The target was an AMP-binding enzyme from Bradyrhizobium septentrionale, and the sequence used may represent just one domain of it. The site spanned helices, strands and loops, combining nonpolar surface with charged side chains and accessible backbone.

Target sequence: MLLRHPAIAACAIYPLPSELGEDEVAAAVQLRPGHALEAIDVVKHCEGQIAHFAIPRFVRIVTEMPLTENGKIRKVVLRDAGMTADIWDREAAGYKPRR

Starting binder, a 122-residue nanobody: QVQLQESGGGLVQAGGSLRLSCAASGTVDKIIVGGWYRQAPGKERELVAGIPRGGSTEYADSVKGRFTISRDNAKNTVYLQMNSLKPEDTAVYYCAVLASNIDEGGLWEFYWGQGTQVTVSS

A model of the two together, with the target as the first chain:
Amino acid sequence: MLLRHPAIAACAIYPLPSELGEDEVAAAVQLRPGHALEAIDVVKHCEGQIAHFAIPRFVRIVTEMPLTENGKIRKVVLRDAGMTADIWDREAAGYKPRR
Amino acid sequence: QVQLQESGGGLVQAGGSLRLSCAASGTVDKIIVGGWYRQAPGKERELVAGIPRGGSTEYADSVKGRFTISRDNAKNTVYLQMNSLKPEDTAVYYCAVLASNIDEGGLWEFYWGQGTQVTVSS
């Protein structure tokens, strides 16, 4: 798993178009019960561990993942939901990931 | 299913060169971001170099000027040219890519290779 953070129960990476129409890296993250994690901490966890261009721009902390009958994450549901209000945009927040 | 096949590792004397290759096969559509990582014994894995589909590449400070990452999009292959090798470059080198998967409707996934050993003798 790319994100091996102890507070994360599940993670999905998917494309999400920016305001300029280009697909950007998005991550949906489900926390383990009783754990807390802010969206910026997801980005900080990726710093130095993966290529800068692969670090999510958009992070969404979700309570439940959309799952198939087999328990796989339905990433198409996440993508089709688009830019929901609970998405944190690190560029809009002015945070630049360290290399 | 996407598989990454790394090649090009081995034993080389200090000052020498090696070229690593990472070919993605199976249901891969496109590599979005290519990357090379390394892990020496007893150390954490570190990013060595990254290459987006277009635009500028990125390098760890320890390899700048000596290593060059490149890609061949027609072959879905990522390369790492390693020149002026030093004993401290000894590690297992891993390819990892963010790629679109045809069987997943073109959605993006991370894939990791199994690693290739690079050993630089003094």

Numbering runs sequentially along each chain and follows no antibody scheme. No experiment stands behind the structures or binding outcomes here; all are computed predictions.

At the start, binder V33 in CDR1, Y37 and L47 in the framework, P52 and E58 in CDR2, and F110 in CDR3 surrounded the target stretch from I50 to A54. Binder L107, W108 and E109, also in CDR3, reached the target strands bearing P15 and V25 and the helix bearing K75, V76 and R79. Each trial altered the running best, initially this design.

## Trial 1: L107G

Binder L107 rested against target P15, K75, V76 and R79. Removing its side chain with L107G appeared beneficial to predicted binding, and this became the running best. G107 only grazed target I13, Y14, P15 and K75, and binder L47 left target I50, but binder W108 gained a backbone-to-backbone hydrogen bond with target I13. Glycine is small and allows unusual backbone angles, so it probably let the loop settle against the target strand.

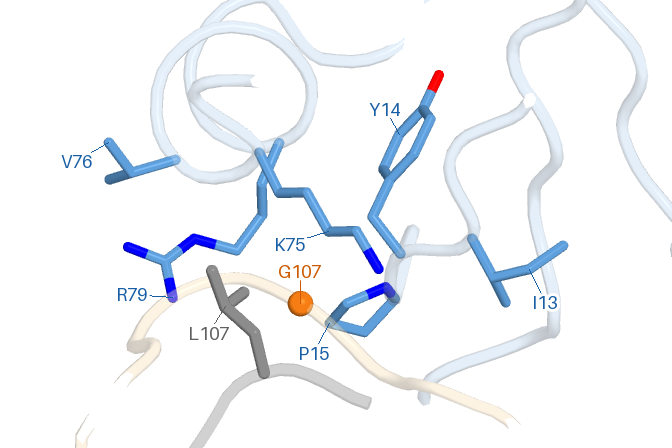
L107G near target I13, Y14, P15, K75, V76 and R79, with the old side chain gray, the new residue orange and target residues blue. The close-ups each come from a single predicted structure, whose polar contacts are dashed; the description keeps to bonds found in a majority of the models.

## Trial 2: F110M

The ring of binder F110 lay on target I50 and A54. Introduced into the running best, F110M produced a loss in predicted binding and was dropped. Methionine met target L2 and A51 instead, while binder G105 gained a backbone hydrogen bond with target V76. A flexible chain may have covered the original nonpolar patch less well than a ring.

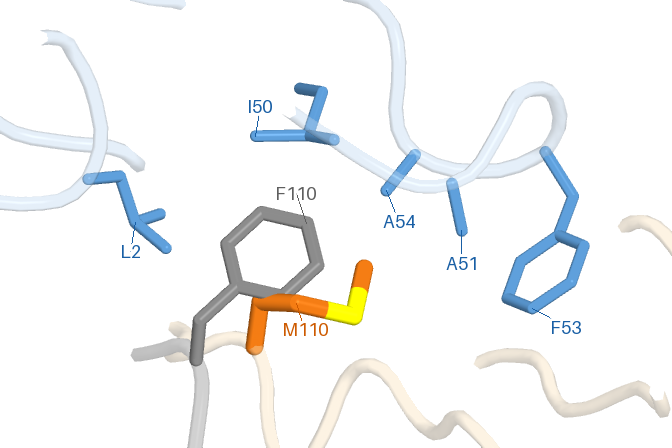
F110M with target L2, I50, A51, F53 and A54.

## Trial 3: G107D

Binder G107 lightly touched target I13, Y14, P15 and K75. G107D seemed unfavorable to modelled binding, so glycine stayed. Aspartate leaned on target K75 and formed a salt bridge with R79, but the backbone bond from binder W108 to target I13 disappeared. Matching the helix's positive charge apparently did not make up for disturbing the loop.

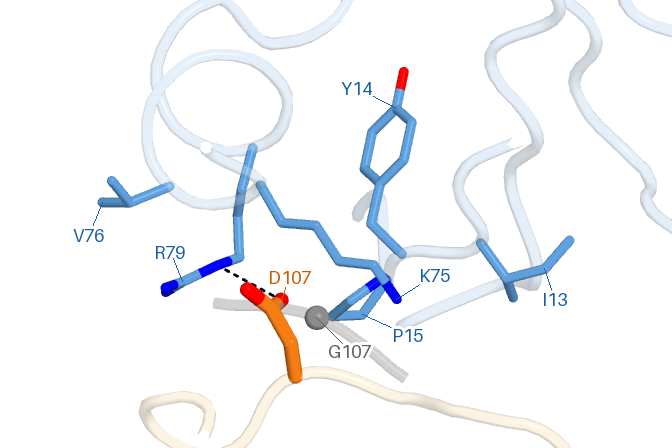
G107D with target I13, Y14, P15, K75, V76 and R79.

## Trial 4: G107A

G107A added just a methyl group where the binder's glycine skimmed the target strand and K75. It appeared strongly detrimental to predicted binding and was discarded. Alanine contacted target K75, and binder W108 again lost its bond to target I13. So large a cost for so small a group suggested a need for glycine itself.

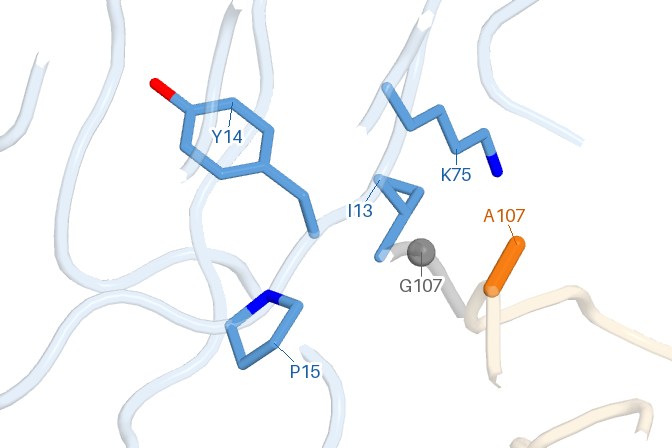
G107A with target I13, Y14, P15 and K75.

## Trial 5: G106A and W108Q

In CDR3, binder G106 brushed target Y14, P15, K75, V76 and R79. Binder W108 covered target I13, P15 and D23 through V25, its backbone bonding to I13 and K75. Together, G106A and W108Q produced a large loss in computed binding, and neither was kept. The binder could not be placed reliably, so no new contacts could be read. Losing the broad indole ring, restricting the loop, or both may have been responsible.

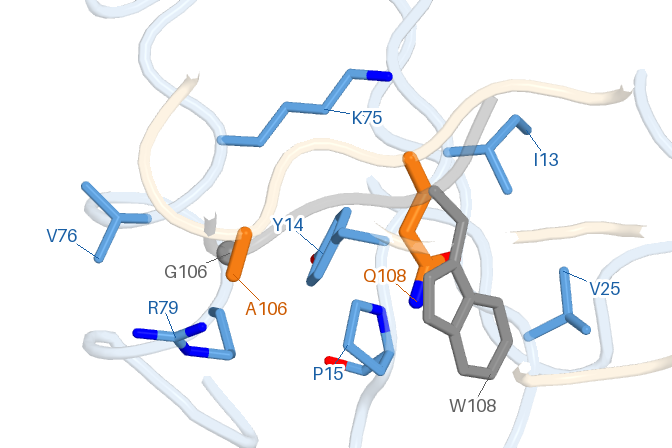
G106A and W108Q with target I13, Y14, P15, V25, K75, V76 and R79.

## Trial 6: W108I

Binder W108, spread over target I13, P15 and D23 through V25, was next changed alone. It seemed that W108I, placed in the running best, was unfavorable to predicted binding, and it was set aside. Isoleucine kept the backbone bond to target I13 and touched I13, Y14, P15 and V25, but the bond to K75 went and the binder shifted.

Binder K30 and R53 gained salt bridges to target D23 and E22, respectively, and binder L47 reached target F53. However, binder V33 lost target A54, and binder Y37 lost target I50 and A51. The smaller, branched residue may have reseated the binder at the expense of these distant contacts.

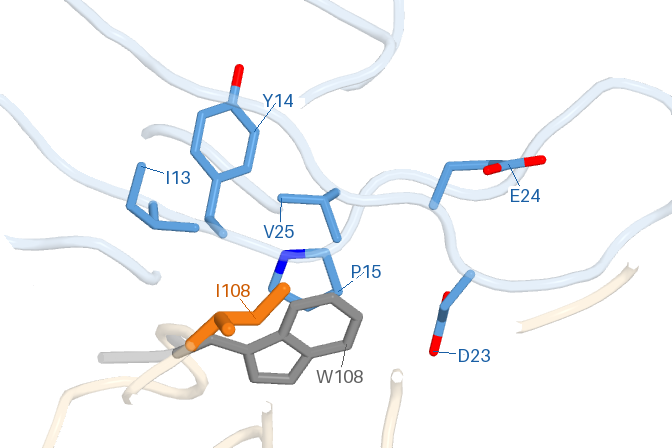
W108I with target I13, Y14, P15, D23, E24 and V25.

## Trial 7: T57A and E109Y

Binder T57 in CDR2 scarcely reached target F53, while binder E109 formed a salt bridge with target K75. T57A with E109Y appeared detrimental to modelled binding and was not retained. A57 remained peripheral, Y109 lay against K75 without a charge to pair with it, and binder E58 gained a hydrogen bond to target H52. The lost salt bridge was a plausible cause, although neither change was tested alone.

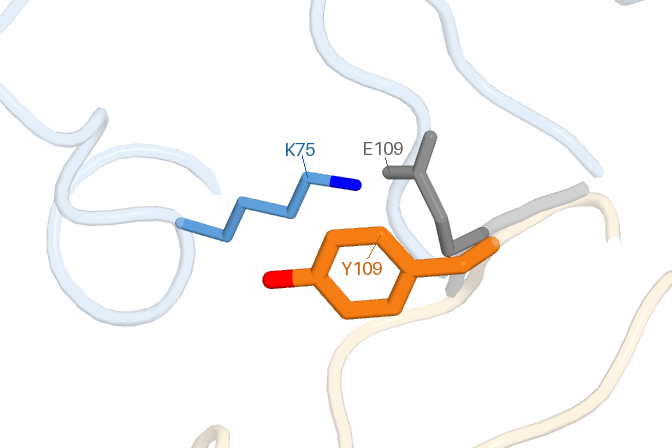
E109Y beside target K75.

## Trial 8: G106L

Binder G106 made glancing contact with target Y14, P15, K75, V76 and R79. Introduced into the running best, G106L produced a large loss in predicted binding and was rejected. Leucine found no consistent partner, and binder W108 gained contact with target Y14 but lost its backbone bond to I13. A side chain here probably upset the loop's close fit.

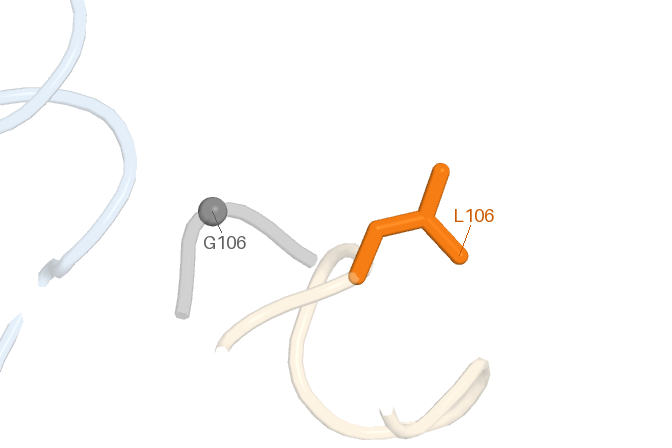
G106L with the old binder laid onto the new pose and no target residue near enough to draw.

## Trial 9: G105P and W108Y

Binder G105 in CDR3 only grazed target V76, and binder W108 lay across target I13, P15 and D23 through V25. G105P with W108Y seemed favorable to computed binding, and both entered the running best. Proline settled onto V76. Tyrosine kept the backbone bonds to target I13 and K75 and covered I13, Y14 and P15, giving up D23 through V25. Binder L98 now reached target I13 and V25.

Proline may have steadied the loop, and the smaller aromatic ring may have made room for L98, but the gain could not be assigned to either change.

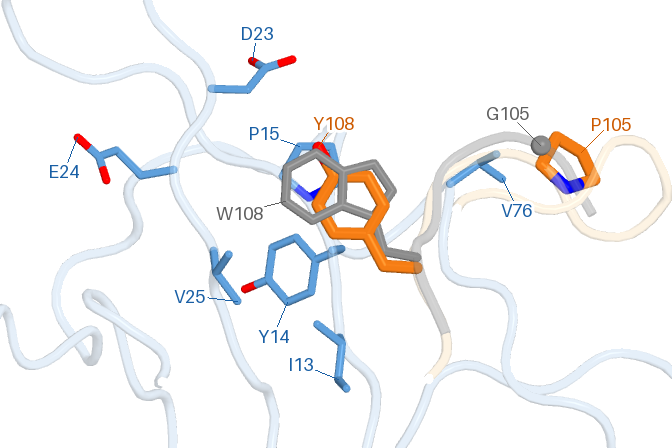
G105P and W108Y with target I13, Y14, P15, D23, E24, V25 and V76.

## Trial 10: P52S

Binder P52 in CDR2 sat against target F53. P52S appeared beneficial to predicted binding and was carried forward. Serine preserved that contact, binder S56 joined it on F53, and binder E58 gained a hydrogen bond to the F53 backbone. Releasing proline's constraint probably let CDR2 fit more closely around this target residue.

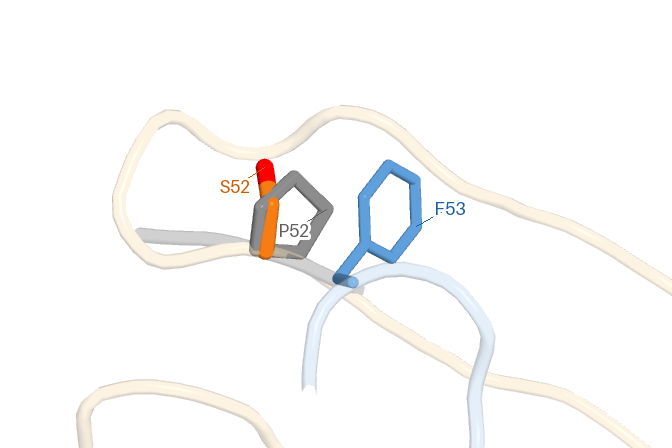
P52S beside target F53.

## Trial 11: I51R

Binder I51, also in CDR2, had only marginal contact with target F53. I51R produced a large loss in modelled binding, so isoleucine stayed. Arginine hardly engaged F53 either; binder L98 gained target A54, but binder E58 lost its bond to the F53 backbone. This position usually faces into a nanobody's core, where a long, charged side chain could have distorted CDR2.

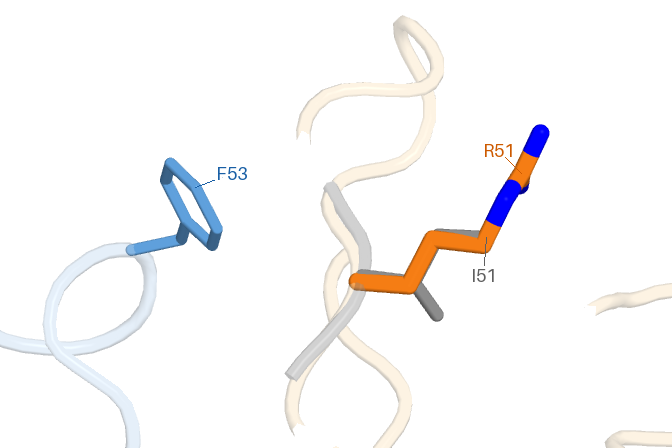
I51R beside target F53.

## Trial 12: L98F

Binder L98, near the base of CDR3, rested on target I13 and V25. It seemed that L98F was strongly unfavorable to predicted binding, and it was dropped. Phenylalanine kept both contacts and added target A54, while binder E58 gained a hydrogen bond to target H52 and lost the one to the F53 backbone. Crowding was possible, but the contacts did not explain so large a loss.

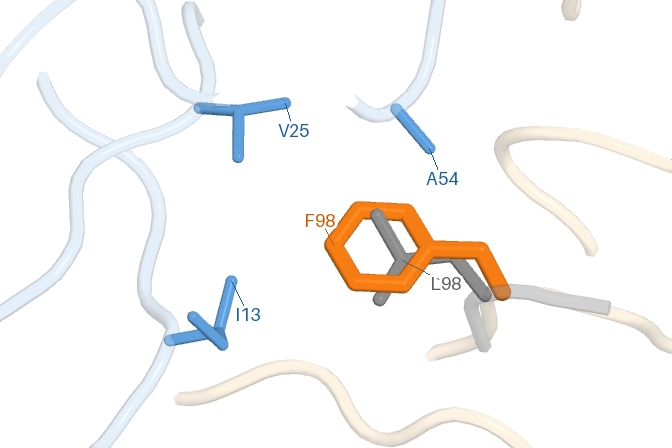
L98F with target I13, V25 and A54.

## Trial 13: G106E and F110Y

Binder G106 skimmed target Y14, P15 and the K75 helix, while binder F110 now lay on target I13, I50 and A54. G106E with F110Y appeared strongly detrimental to computed binding, and both were discarded. Glutamate pressed on target K75 and V76; tyrosine kept I50 and A54 but exchanged I13 for M1 and L2.

Binder E104 gained a salt bridge with target K72, binder L98 traded target I13 for A54, and binder P105 left target V76. Trial 8 made the loss of glycine a reasonable suspect, without clearing F110Y.

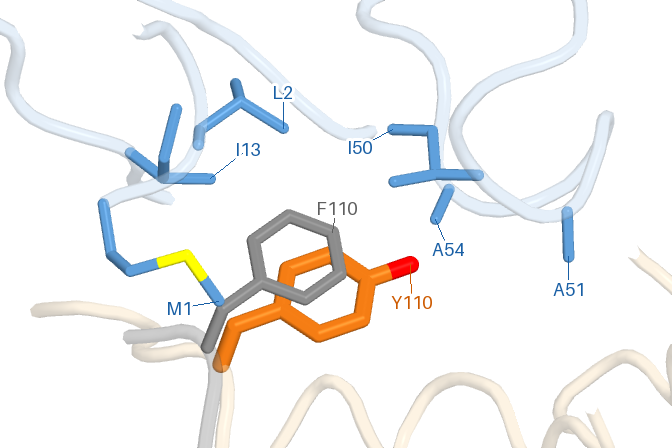
F110Y with target M1, L2, I13, I50, A51 and A54.

## Trial 14: T57G and G106S

Binder T57 lay at the fringe of target F53, and binder G106 brushed the target strand and K75 helix. Introduced together, T57G and G106S produced a loss in predicted binding and were not kept. G57 stayed marginal and S106 contacted target K75 and V76. Binder S56 lost target F53, and binder E58 lost both target A51 and its bond to the F53 backbone. A looser CDR2 or a more crowded CDR3 could have contributed.

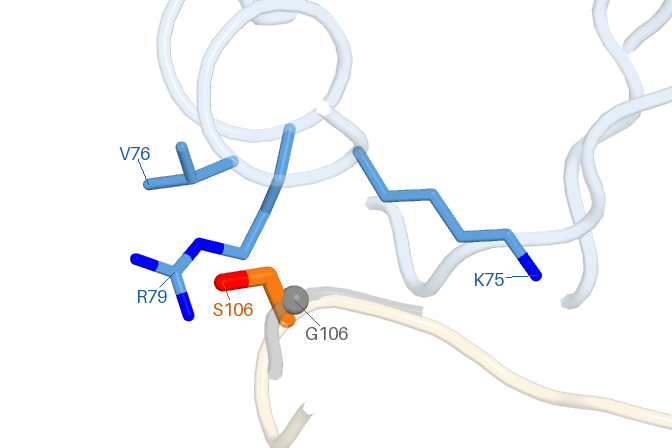
G106S with target K75, V76 and R79.

## Trial 15: G107I

Binder G107 still lightly touched target I13, Y14, P15 and K75. Placed in the running best, G107I seemed strongly unfavorable to modelled binding and was rejected. Isoleucine met K75, but binder L98 lost target I13 and binder P105 lost target V76. The backbone bond to I13 survived, suggesting that glycine mattered to the loop's fit beyond that one bond.

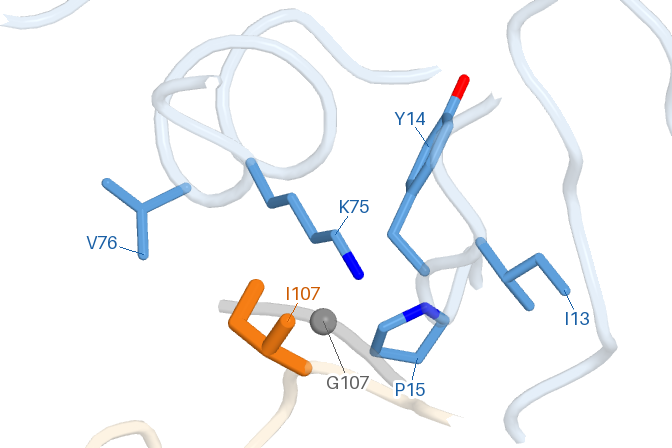
G107I with target I13, Y14, P15, K75 and V76.

## Trial 16: G107N

G107N put a polar amide where the binder's glycine grazed the target strand and K75. It appeared strongly detrimental to predicted binding, and glycine remained. Asparagine lay against K75, and binder P105 again came off target V76. Similar results from polar and nonpolar residues pointed to a problem of space or backbone shape.

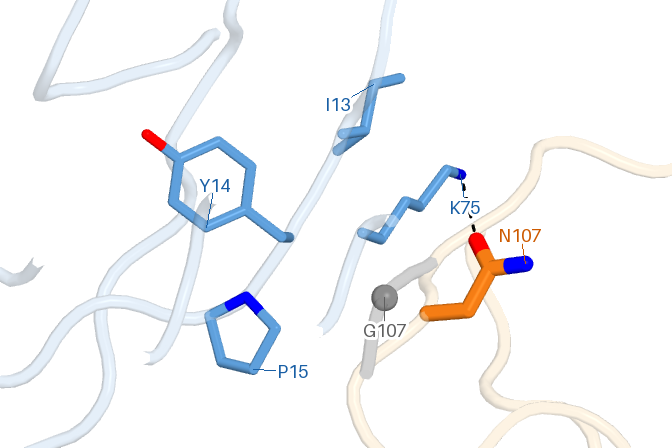
G107N with target I13, Y14, P15 and K75.

## Trial 17: E104D

Binder E104 in CDR3 only just reached target K72. Introduced into the running best, E104D produced essentially no net change in predicted binding and was not adopted. The shorter acid contacted target K75 and formed a salt bridge with it. Binder E58 gained a hydrogen bond to target H52, and binder L98 reached target A54. These additions did not explain the level result, though surface salt bridges often barely repay the cost of displacing water.

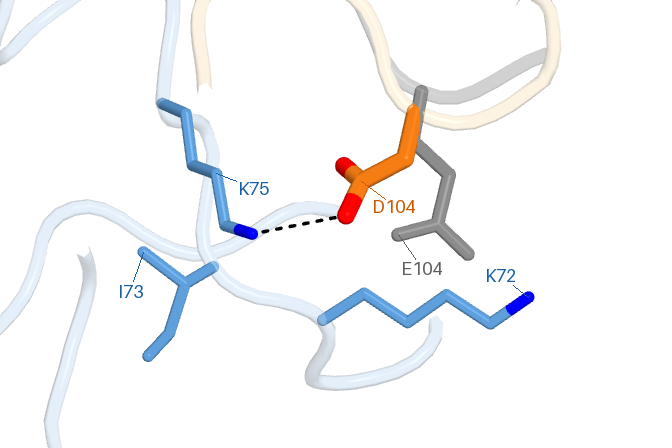
E104D with target K72, I73 and K75.

## Trial 18: G107W

G107W placed the largest side chain where binder G107 skimmed target I13, Y14, P15 and K75. It seemed strongly unfavorable to computed binding and was discarded. Tryptophan reached target Y14, K75 and L78, but binder P105 lost target V76. The ring probably made its contacts at the expense of the surrounding loop's fit.

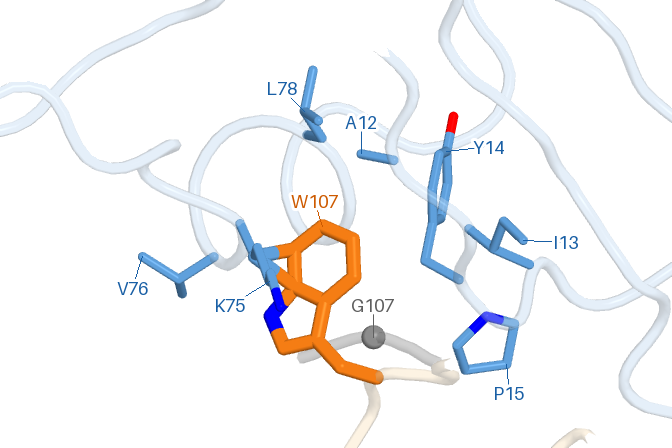
G107W with target I13, Y14, P15, K75, V76 and L78.

## The final design

The overall best came from trial 10 and carried P52S, G105P, L107G and W108Y. It was predicted to bind far better than the start, and its interface was modelled with confidence.

Final sequence: QVQLQESGGGLVQAGGSLRLSCAASGTVDKIIVGGWYRQAPGKERELVAGISRGGSTEYADSVKGRFTISRDNAKNTVYLQMNSLKPEDTAVYYCAVLASNIDEPGGYEFYWGQGTQVTVSS

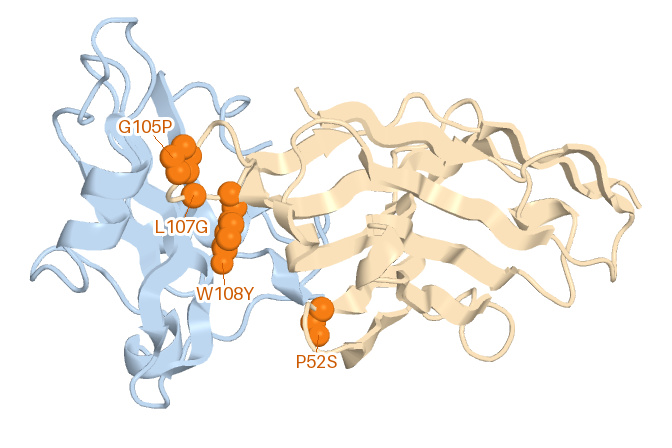
The whole final complex, with the target pale blue, the binder pale orange and side chains that differ from the start as orange spheres.

## What this target wants from a binder

The predictions favored a CDR3 lying close against the target's I13 strand and K75 helix. Glycine outperformed every alternative tried at binder 107, and every design replacing binder G106 fared worse, though only G106L was tested alone. An aromatic residue suited binder 108, covering target P15 while its backbone bonded to I13 and K75. Binder Y108 and P105, the latter on target V76, were favored as a pair. Leucine suited binder 98 against target I13 and V25, and phenylalanine suited binder 110 against I13, I50 and A54. An acid at binder 109, paired with target K75, had less direct support.

Around target I50 through A54, the predictions favored serine over proline at binder 52, with binder S56 also on target F53. Binder E58 bonded to the target backbone at H52 and F53 and formed a salt bridge with R99. Binder V33, Y37 and L47 completed this surface, though, like S56 and E58, they were never varied.

The changes to avoid, by these predictions, were side chains at binder 106 or 107, loss of the ring at 108 or 110, a bulky ring at 98 and arginine at 51. New salt bridges or extra packing did not compensate when established contacts were disturbed by those changes.